# Reading a Binding Interface One Edit at a Time

The target is an Ivy family c-type lysozyme inhibitor from Pantoea.

Target sequence: MNKQTRQAYHQLIAGHDFPAWVKQGGTSTPASTVTLQGETWQLLSGCKPHNCPAQSIALLYSPEKGEIHGVYSDYDQKTDRQTLTWLNLTPADDSAMRNVLFRRLEGDVAE

Starting binder, the first template: EERRLRFEFRSPNSIIRAEFRLVRSGNRTEISLSSVYPSADSRDGSRVRRRIRSAFRSFRRRLIAQ

Predicted structure:
Amino acid sequence: MNKQTRQAYHQLIAGHDFPAWVKQGGTSTPASTVTLQGETWQLLSGCKPHNCPAQSIALLYSPEKGEIHGVYSDYDQKTDRQTLTWLNLTPADDSAMRNVLFRRLEGDVAE
Amino acid sequence: EERRLRFEFRSPNSIIRAEFRLVRSGNRTEISLSSVYPSADSRDGSRVRRRIRSAFRSFRRRLIAQ
């Protein structure tokens, strides 16, 4: 993750009470790319070391627009409860982003 | 906003009922699965639980975009 992406990430999470692993880095996978509505986005993800099924995060970043969006997931496997916290998303215009972000979380969260 | 979906998973020797629940509030979405076993067979229950959890994954994918 380059310097520009790190700055956008820290601004994205600044208003939240996230765990230390999120504040100290958050993503641990190589970035991939996706095309949404004709625009290219970087797709990144990460999870809590040694507890990946329980806590994870996914990000979409556009270097061209300087935009970043994300989702943080807390999943309790004992009770099958999942709480998603959406980051910098609007309800109507972001359904494709929500879908991509959620699917990235599932790809990084092994059962 | 809250949504619930109830359905049954059938096997040759059992019917397992499940409920998926989704609640949206602000920038948060809470999603949960609960099930009630009509069968006492624990080995059969494990196999059905895997099927229910697979359906739960599909449920989450469909409703997250809405």

Both the complexes and the verdicts on binding below are computed predictions, not laboratory measurements.

## 1. R24L with L33A

Could you be kind and say whether, after R24L in strand 2 and L33A in strand 3, the binder is predicted to attach to the target better than before? No, it is expected to attach less well, so the template stays as it was.

In the template, binder R24 sits near target R98, two positive charges side by side, and L24 removes that clash without making a steady contact of its own. Binder L33 packs against target D80 and also pairs with it backbone to backbone. A33 keeps the backbone bond but loses the packing. The smaller side chain may be the cost, though the two edits come together and cannot be separated here.

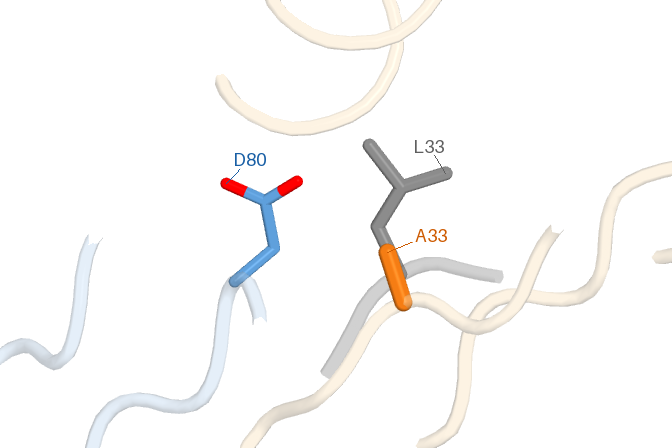
Close-up of L33A beside target D80, with the old side chain in gray, the new one in orange and the target in blue. Only one of the repeated predictions is pictured each time, with dashes for its possible hydrogen bonds; the description keeps to bonds found in a majority of the models.

## 2. I31F

Is this binder improved by I31F, in the middle of strand 3? It appears so: predicted binding is better, and F31 is carried forward in the template.

Both side chains pack on target L84, and both residues keep a backbone-to-backbone hydrogen bond with target Q82. Elsewhere, binder R24 is no longer close to the like-charged R98, and binder I64 gives up its packing on L84. The contacts at position 31 read the same before and after, so they do not explain the gain by themselves. A reasonable inference is that the larger, aromatic phenylalanine offers L84 more nonpolar surface.

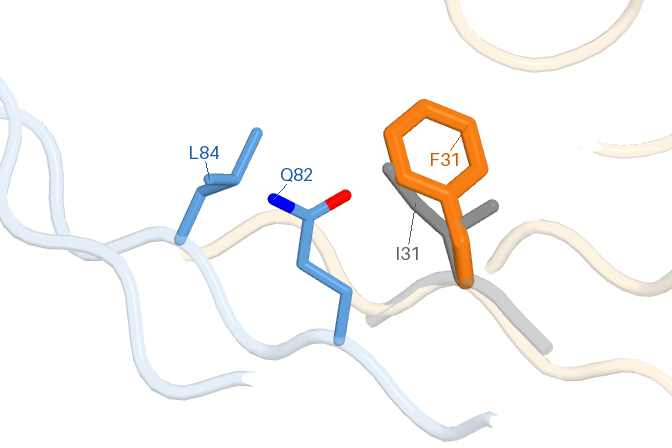
Close-up of I31F with target residues Q82 and L84.

## 3. T29I with R57N

In what direction, if any, would T29I in strand 3 and R57N in the helix move predicted binding to the target? Downward, so the template keeps T29 and R57.

Binder T29 hydrogen-bonds to target W86 and packs on target L84. I29 keeps the backbone pairing with L84, but its side chain shifts onto W86 and the hydrogen bond to W86 is gone. On the helix, R57 only grazes target E106, and N57 makes similarly faint contact with E106 and F102. A few neighboring binder residues gain contacts, yet the prediction still falls. Isoleucine's inability to hydrogen-bond through its side chain may contribute, but the pair leaves the blame unassigned.

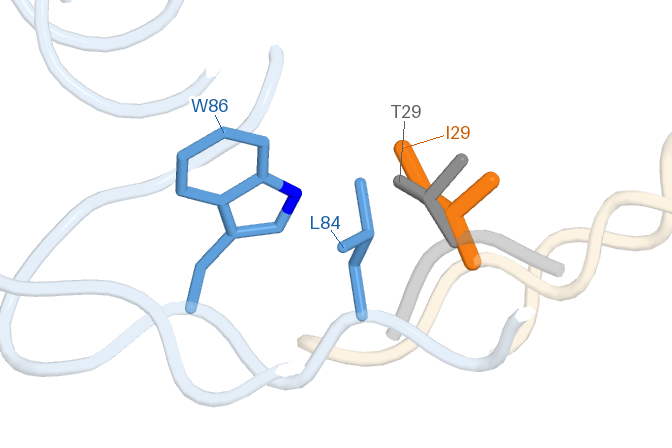
Close-up of T29I with target residues L84 and W86.

## 4. L33I with I64V

If we make L33I in strand 3 and I64V near the end of the helix, do we lose predicted affinity? No, we are expected to gain it, and both edits join F31 in the template.

Both edits are modest changes among nonpolar side chains. I33 still packs on target D80 but no longer shares a backbone hydrogen bond with it. V64 still packs on target W86 and F102, while contact with target R98 thins out, including backbone hydrogen bonds from binder residues 64 and 66. In return, binder R53 now packs on D80 and its side chain bonds to the backbone of target Q77, and binder R61 packs on target E106. With losses and gains mixed, the contacts do not settle which edit helps, or why.

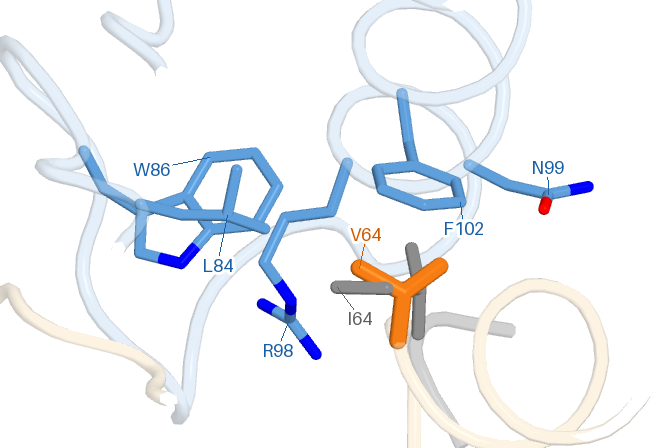
Close-up of I64V with target residues L84, W86, R98, N99 and F102.

## 5. N27D

Characterise the effect of N27D, in the loop before strand 3, on predicted binding to the target. Neutral: binding is expected to be unaltered, and the template keeps N27.

Binder N27 holds target W86 twice, once backbone to backbone and once from its side chain to the backbone of W86. D27 keeps the first bond and loses the second. Binder A65 also drops its backbone hydrogen bond to target R98. Since the prediction does not move, the side-chain bond at 27 seems to be dispensable.

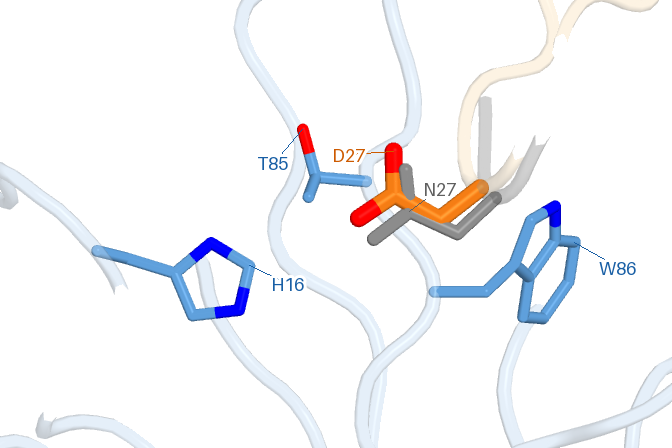
Close-up of N27D with target residues H16, T85 and W86.

## 6. N27P

Judge the N27P variant, at the same loop position: does predicted binding to the target drop? No, it holds steady, and the template is unchanged.

Proline's side chain cannot hydrogen-bond, so the link from N27's side chain to the backbone of target W86 disappears again. The backbone-to-backbone bond with W86 remains. This fits the inference from aspartate: the model can do without the side chain's bond here.

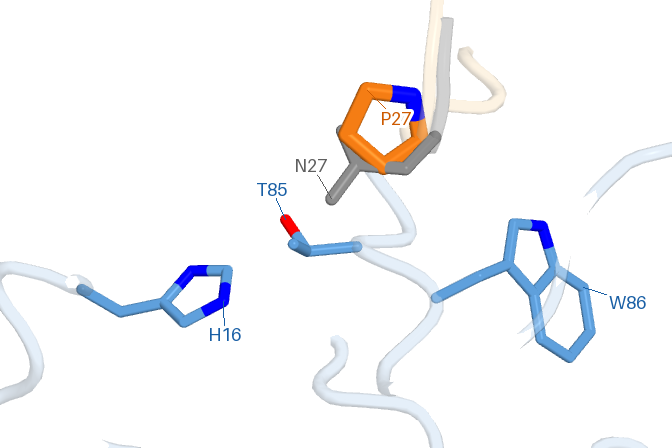
Close-up of N27P with target residues H16, T85 and W86.

## 7. R53H

Could you be kind and say whether, after R53H at the start of the helix's contact with the target, the binder is predicted to attach better than before? No, about as before, so R53 stays in the template.

Binder R53 forms a salt bridge with target D80, packs on it, and bonds through its side chain to the backbone of target Q77. H53 gives up the salt bridge and the Q77 bond but still packs on D80 and hydrogen-bonds to it. Binder I33 also regains a backbone bond with D80, while binder F56 loses its packing there. A polar side chain that still reaches D80 may be enough at this position.

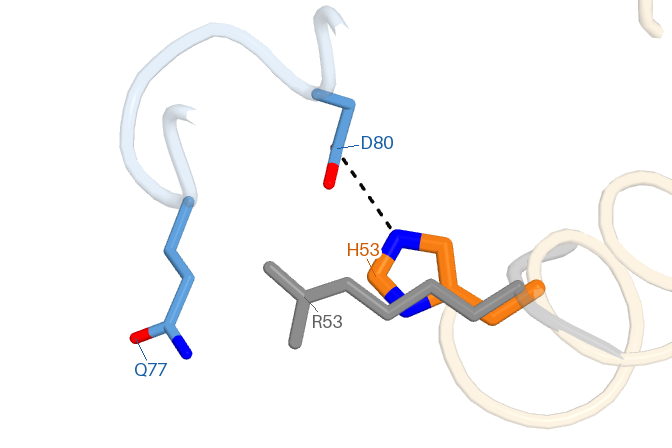
Close-up of R53H with target residues Q77 and D80.

## 8. F31R

Is this binder improved by F31R, at the strand 3 position that now holds phenylalanine? It appears not; predicted binding worsens by a wide margin, and F31 stays.

The contacts alone might suggest otherwise. R31 keeps its backbone bond with target Q82, adds a hydrogen bond to Q82, packs on target F102 and forms a salt bridge with target E106. What it gives up is the packing of F31 on target L84. The likely lesson is that a nonpolar side chain against nonpolar L84 matters more here than extra polar contacts, which do not make up for its loss.

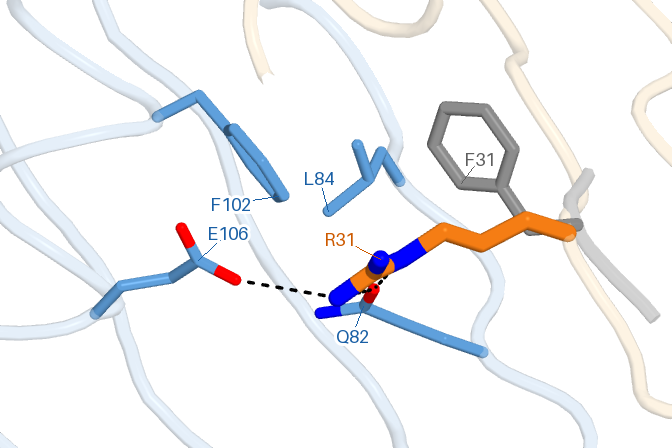
Close-up of F31R with target residues Q82, L84, F102 and E106.

## 9. F56L with R57M

In what direction, if any, would F56L and R57M, neighbors on the helix, move predicted binding to the target? Downward, and far, so the template keeps both residues.

In the template, binder F56 packs on target Y75 and D80, while binder R57 packs on target E106 and forms a salt bridge with it. The variant's modeled complex is too uncertain for its new contacts to be read. Leucine lacks the aromatic ring and methionine lacks the positive charge, and either loss could matter. The pair does not say which one does.

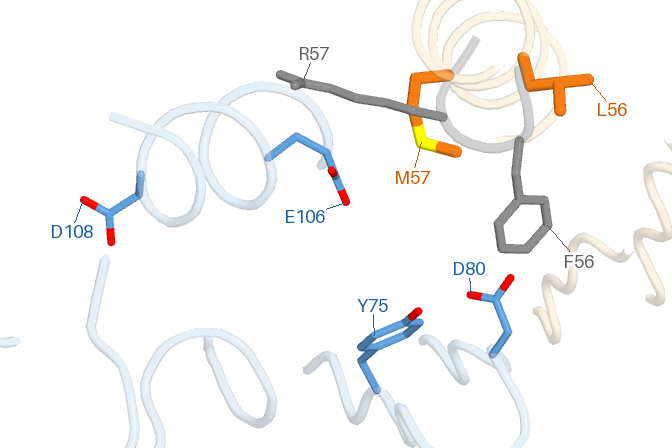
Close-up of F56L and R57M with target residues Y75, D80, E106 and D108.

## 10. E30N with F56Y

If we make E30N in strand 3 and F56Y on the helix, do we lose predicted affinity? Yes, affinity is expected to fall steeply, and the template stands.

Binder E30 packs on target R81 and forms a salt bridge with it, and asparagine has no charge with which to replace that bridge. Tyrosine at 56 keeps an aromatic ring but adds a polar hydroxyl where F56 packs on target Y75 and D80. The model finds no dependable arrangement for this variant. The lost charge at 30 is a plausible cause, but the shared trial cannot confirm it.

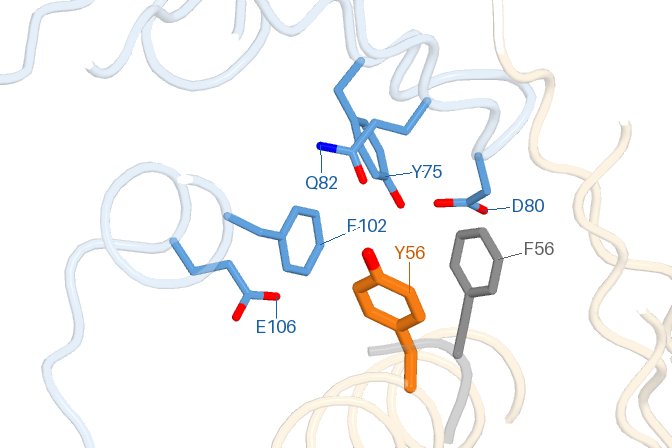
Close-up of F56Y, laid onto the earlier design's pose, with target residues Y75, D80, Q82, F102 and E106.

## 11. R60S

Characterise the effect of R60S, in the helix, on predicted binding to the target. Unfavourable: binding is expected to suffer badly, and R60 remains.

Here a single edit carries the whole result. Binder R60 hydrogen-bonds to target Q82 and packs on target F102, linking a strand of the target to one of its helices. Serine is much shorter and uncharged, so it probably cannot do both jobs. The modeled complex loses its definition, leaving no reliable contacts to compare.

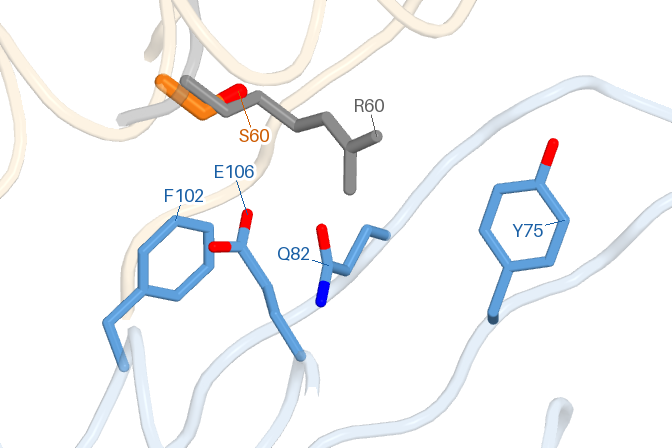
Close-up of R60S with target residues Y75, Q82, F102 and E106.

## 12. Q66D

Judge the Q66D variant, at the binder's last residue: does predicted binding to the target drop? No, it holds steady, and the template keeps Q66.

Binder Q66 lies at the fringe, with only a glancing contact to target R98, and D66 does the same. A negative charge near an arginine could in principle help, but the contact is probably too slight for the swap to count.

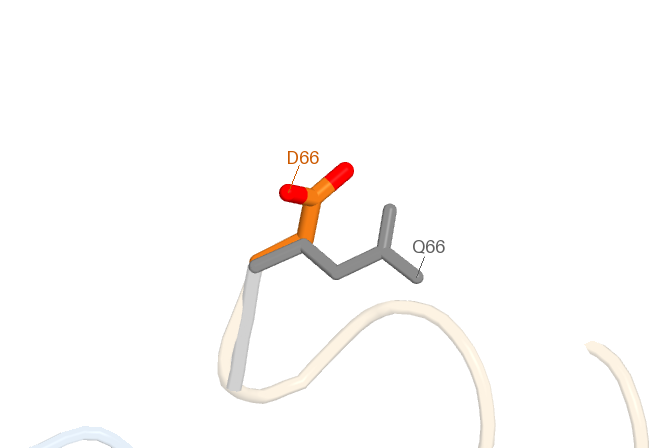
Close-up of Q66D, where no target residue is near enough to be drawn.

## 13. N27I with I33K

Could you be kind and say whether, after N27I in the loop and I33K in strand 3, the binder is predicted to attach to the target better than before? No, it is expected to attach far less well, so the template is kept.

Losing N27's side-chain bond to the backbone of target W86 is unlikely to be the whole story, since D27 and P27 lose it too without a predicted penalty. At 33, lysine puts a positive charge where isoleucine packs on target D80, an opposite charge that might have been welcome. No trustworthy pose emerges, so the contacts cannot explain the fall or divide it between the edits.

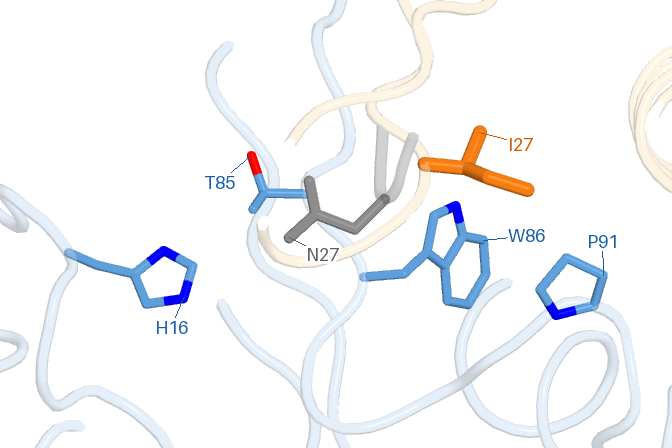
Close-up of N27I with target residues H16, T85, W86 and P91.

## 14. R61T

Is this binder improved by R61T, in the helix? It appears not; nothing changes in the prediction, and R61 stays.

Binder R61 forms salt bridges with target E106 and D108, but it also sits near the like-charged target R103. T61 drops the bridges and the repulsion together, leaving light contact with target N99, F102 and R103. Meanwhile, binder R60 picks up a salt bridge with E106. These gains and losses may roughly cancel.

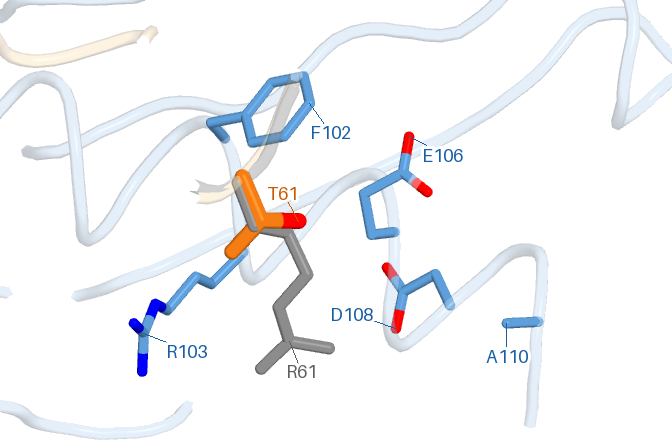
Close-up of R61T with target residues F102, R103, E106, D108 and A110.

## 15. R28K

In what direction, if any, would R28K, at the start of strand 3, move predicted binding to the target? No direction; it is expected to stay put, and the template keeps R28.

Binder R28 hydrogen-bonds to target T85, and K28 does too. Both side chains are long and positively charged, so the swap probably preserves what this position offers.

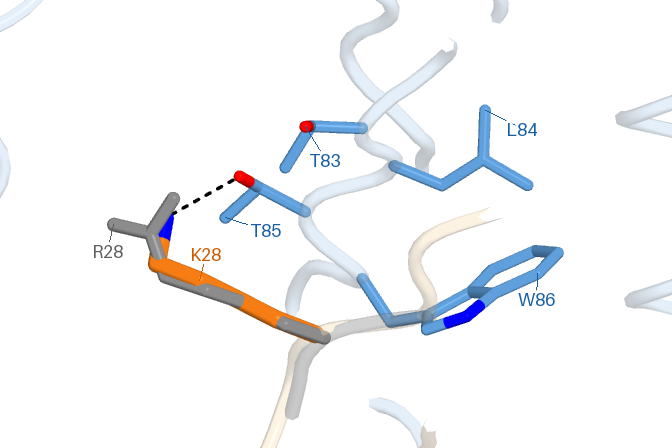
Close-up of R28K with target residues T83, L84, T85 and W86.

## 16. R53Y with R60E

If we make R53Y and R60E, both on the helix, do we lose predicted affinity? Yes, affinity is expected to fall sharply, and both arginines stay.

Y53 cannot supply the positive charge that R53 sets against target D80. E60 reverses the charge at a position that hydrogen-bonds to target Q82, packs on target F102 and lies near the acidic target E106. The complex is again poorly defined. Because R60S alone is also predicted to be very costly, losing R60 may account for much of the fall, but tyrosine's share remains unknown.

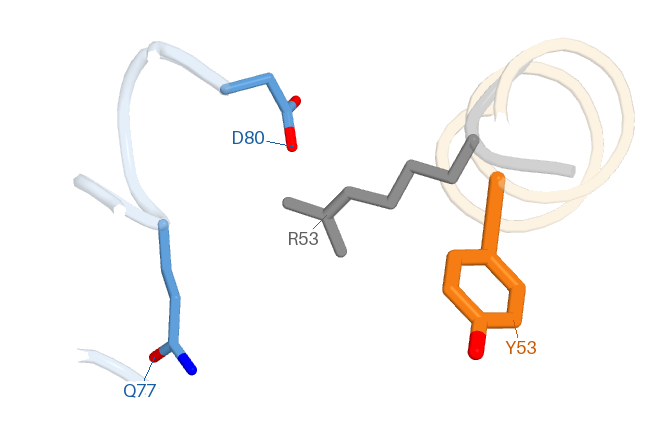
Close-up of R53Y, laid onto the earlier design's pose, with target residues Q77 and D80.

## 17. R28N with F31D

Characterise the effect of R28N and F31D, both in strand 3, on predicted binding to the target. Unfavourable: binding is expected to suffer greatly, and the template is retained.

F31 packs on target Q82 and L84, and D31 would place a small, charged group against nonpolar L84. R28 hydrogen-bonds to target T85, and N28 is shorter and uncharged. No reliable pose remains to compare. The outcome agrees with that of F31R, which suggests that charge at 31 is a problem, although N28 may also contribute.

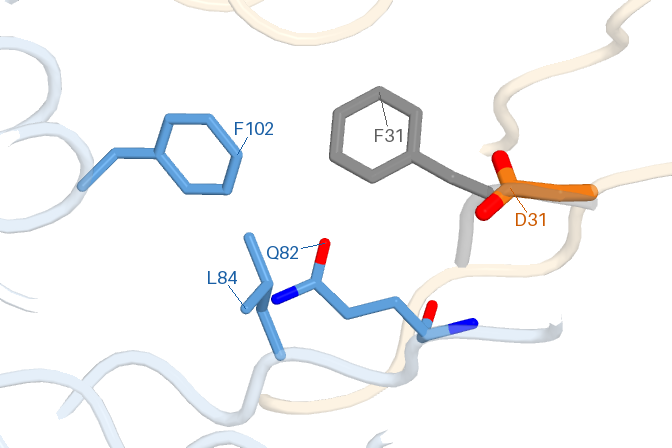
Close-up of F31D, laid onto the earlier design's pose, with target residues Q82, L84 and F102.

## The design that leads

The overall best is the starting binder with I31F, L33I and I64V. Its predicted binding is far better than the start's.

Final design: EERRLRFEFRSPNSIIRAEFRLVRSGNRTEFSISSVYPSADSRDGSRVRRRIRSAFRSFRRRLVAQ

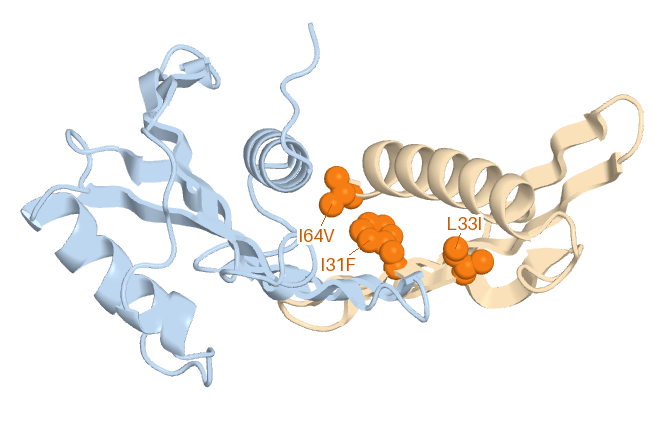
The whole final complex, with the target in pale blue, the binder in pale orange and the side chains that differ from the start as orange spheres.

## What this target wants from a binder

The predictions favor a strand that pairs along the target's edge from D80 to W86, backed by a helix carrying arginines and a few nonpolar side chains.

Position 31 gives the clearest lesson. It wants a nonpolar side chain against target L84, with phenylalanine favored over isoleucine. Arginine there is predicted to be very costly, even with new polar contacts, and aspartate appears in a losing pair. Position 60 wants arginine, which reaches both Q82 and F102. Serine alone is predicted to undo much of the binding, and glutamate fares badly in company.

Other preferences are less certain because the edits came in pairs. Isoleucine at 33 and valine at 64 arrive together in the leading design, while alanine and lysine at 33 appear only in losing pairs. Threonine at 29, glutamate at 30 facing R81, phenylalanine at 56 and arginine at 57 facing E106 are all best kept, since every variant that changes them is predicted to do worse, though none was changed alone.

Some positions leave room. Position 53 accepts arginine or histidine, both of which engage D80, while tyrosine is unproven. Position 28 accepts arginine or lysine. Position 27 tolerates aspartate or proline, provided that the backbone bond with W86 survives. Threonine at 61 and aspartate at 66 change little.

What to avoid, then, is charge against L84 and the loss of the arginine at 60. It is also unwise to judge an edit by counting its new contacts: F31R gains several and is still predicted to bind far less well.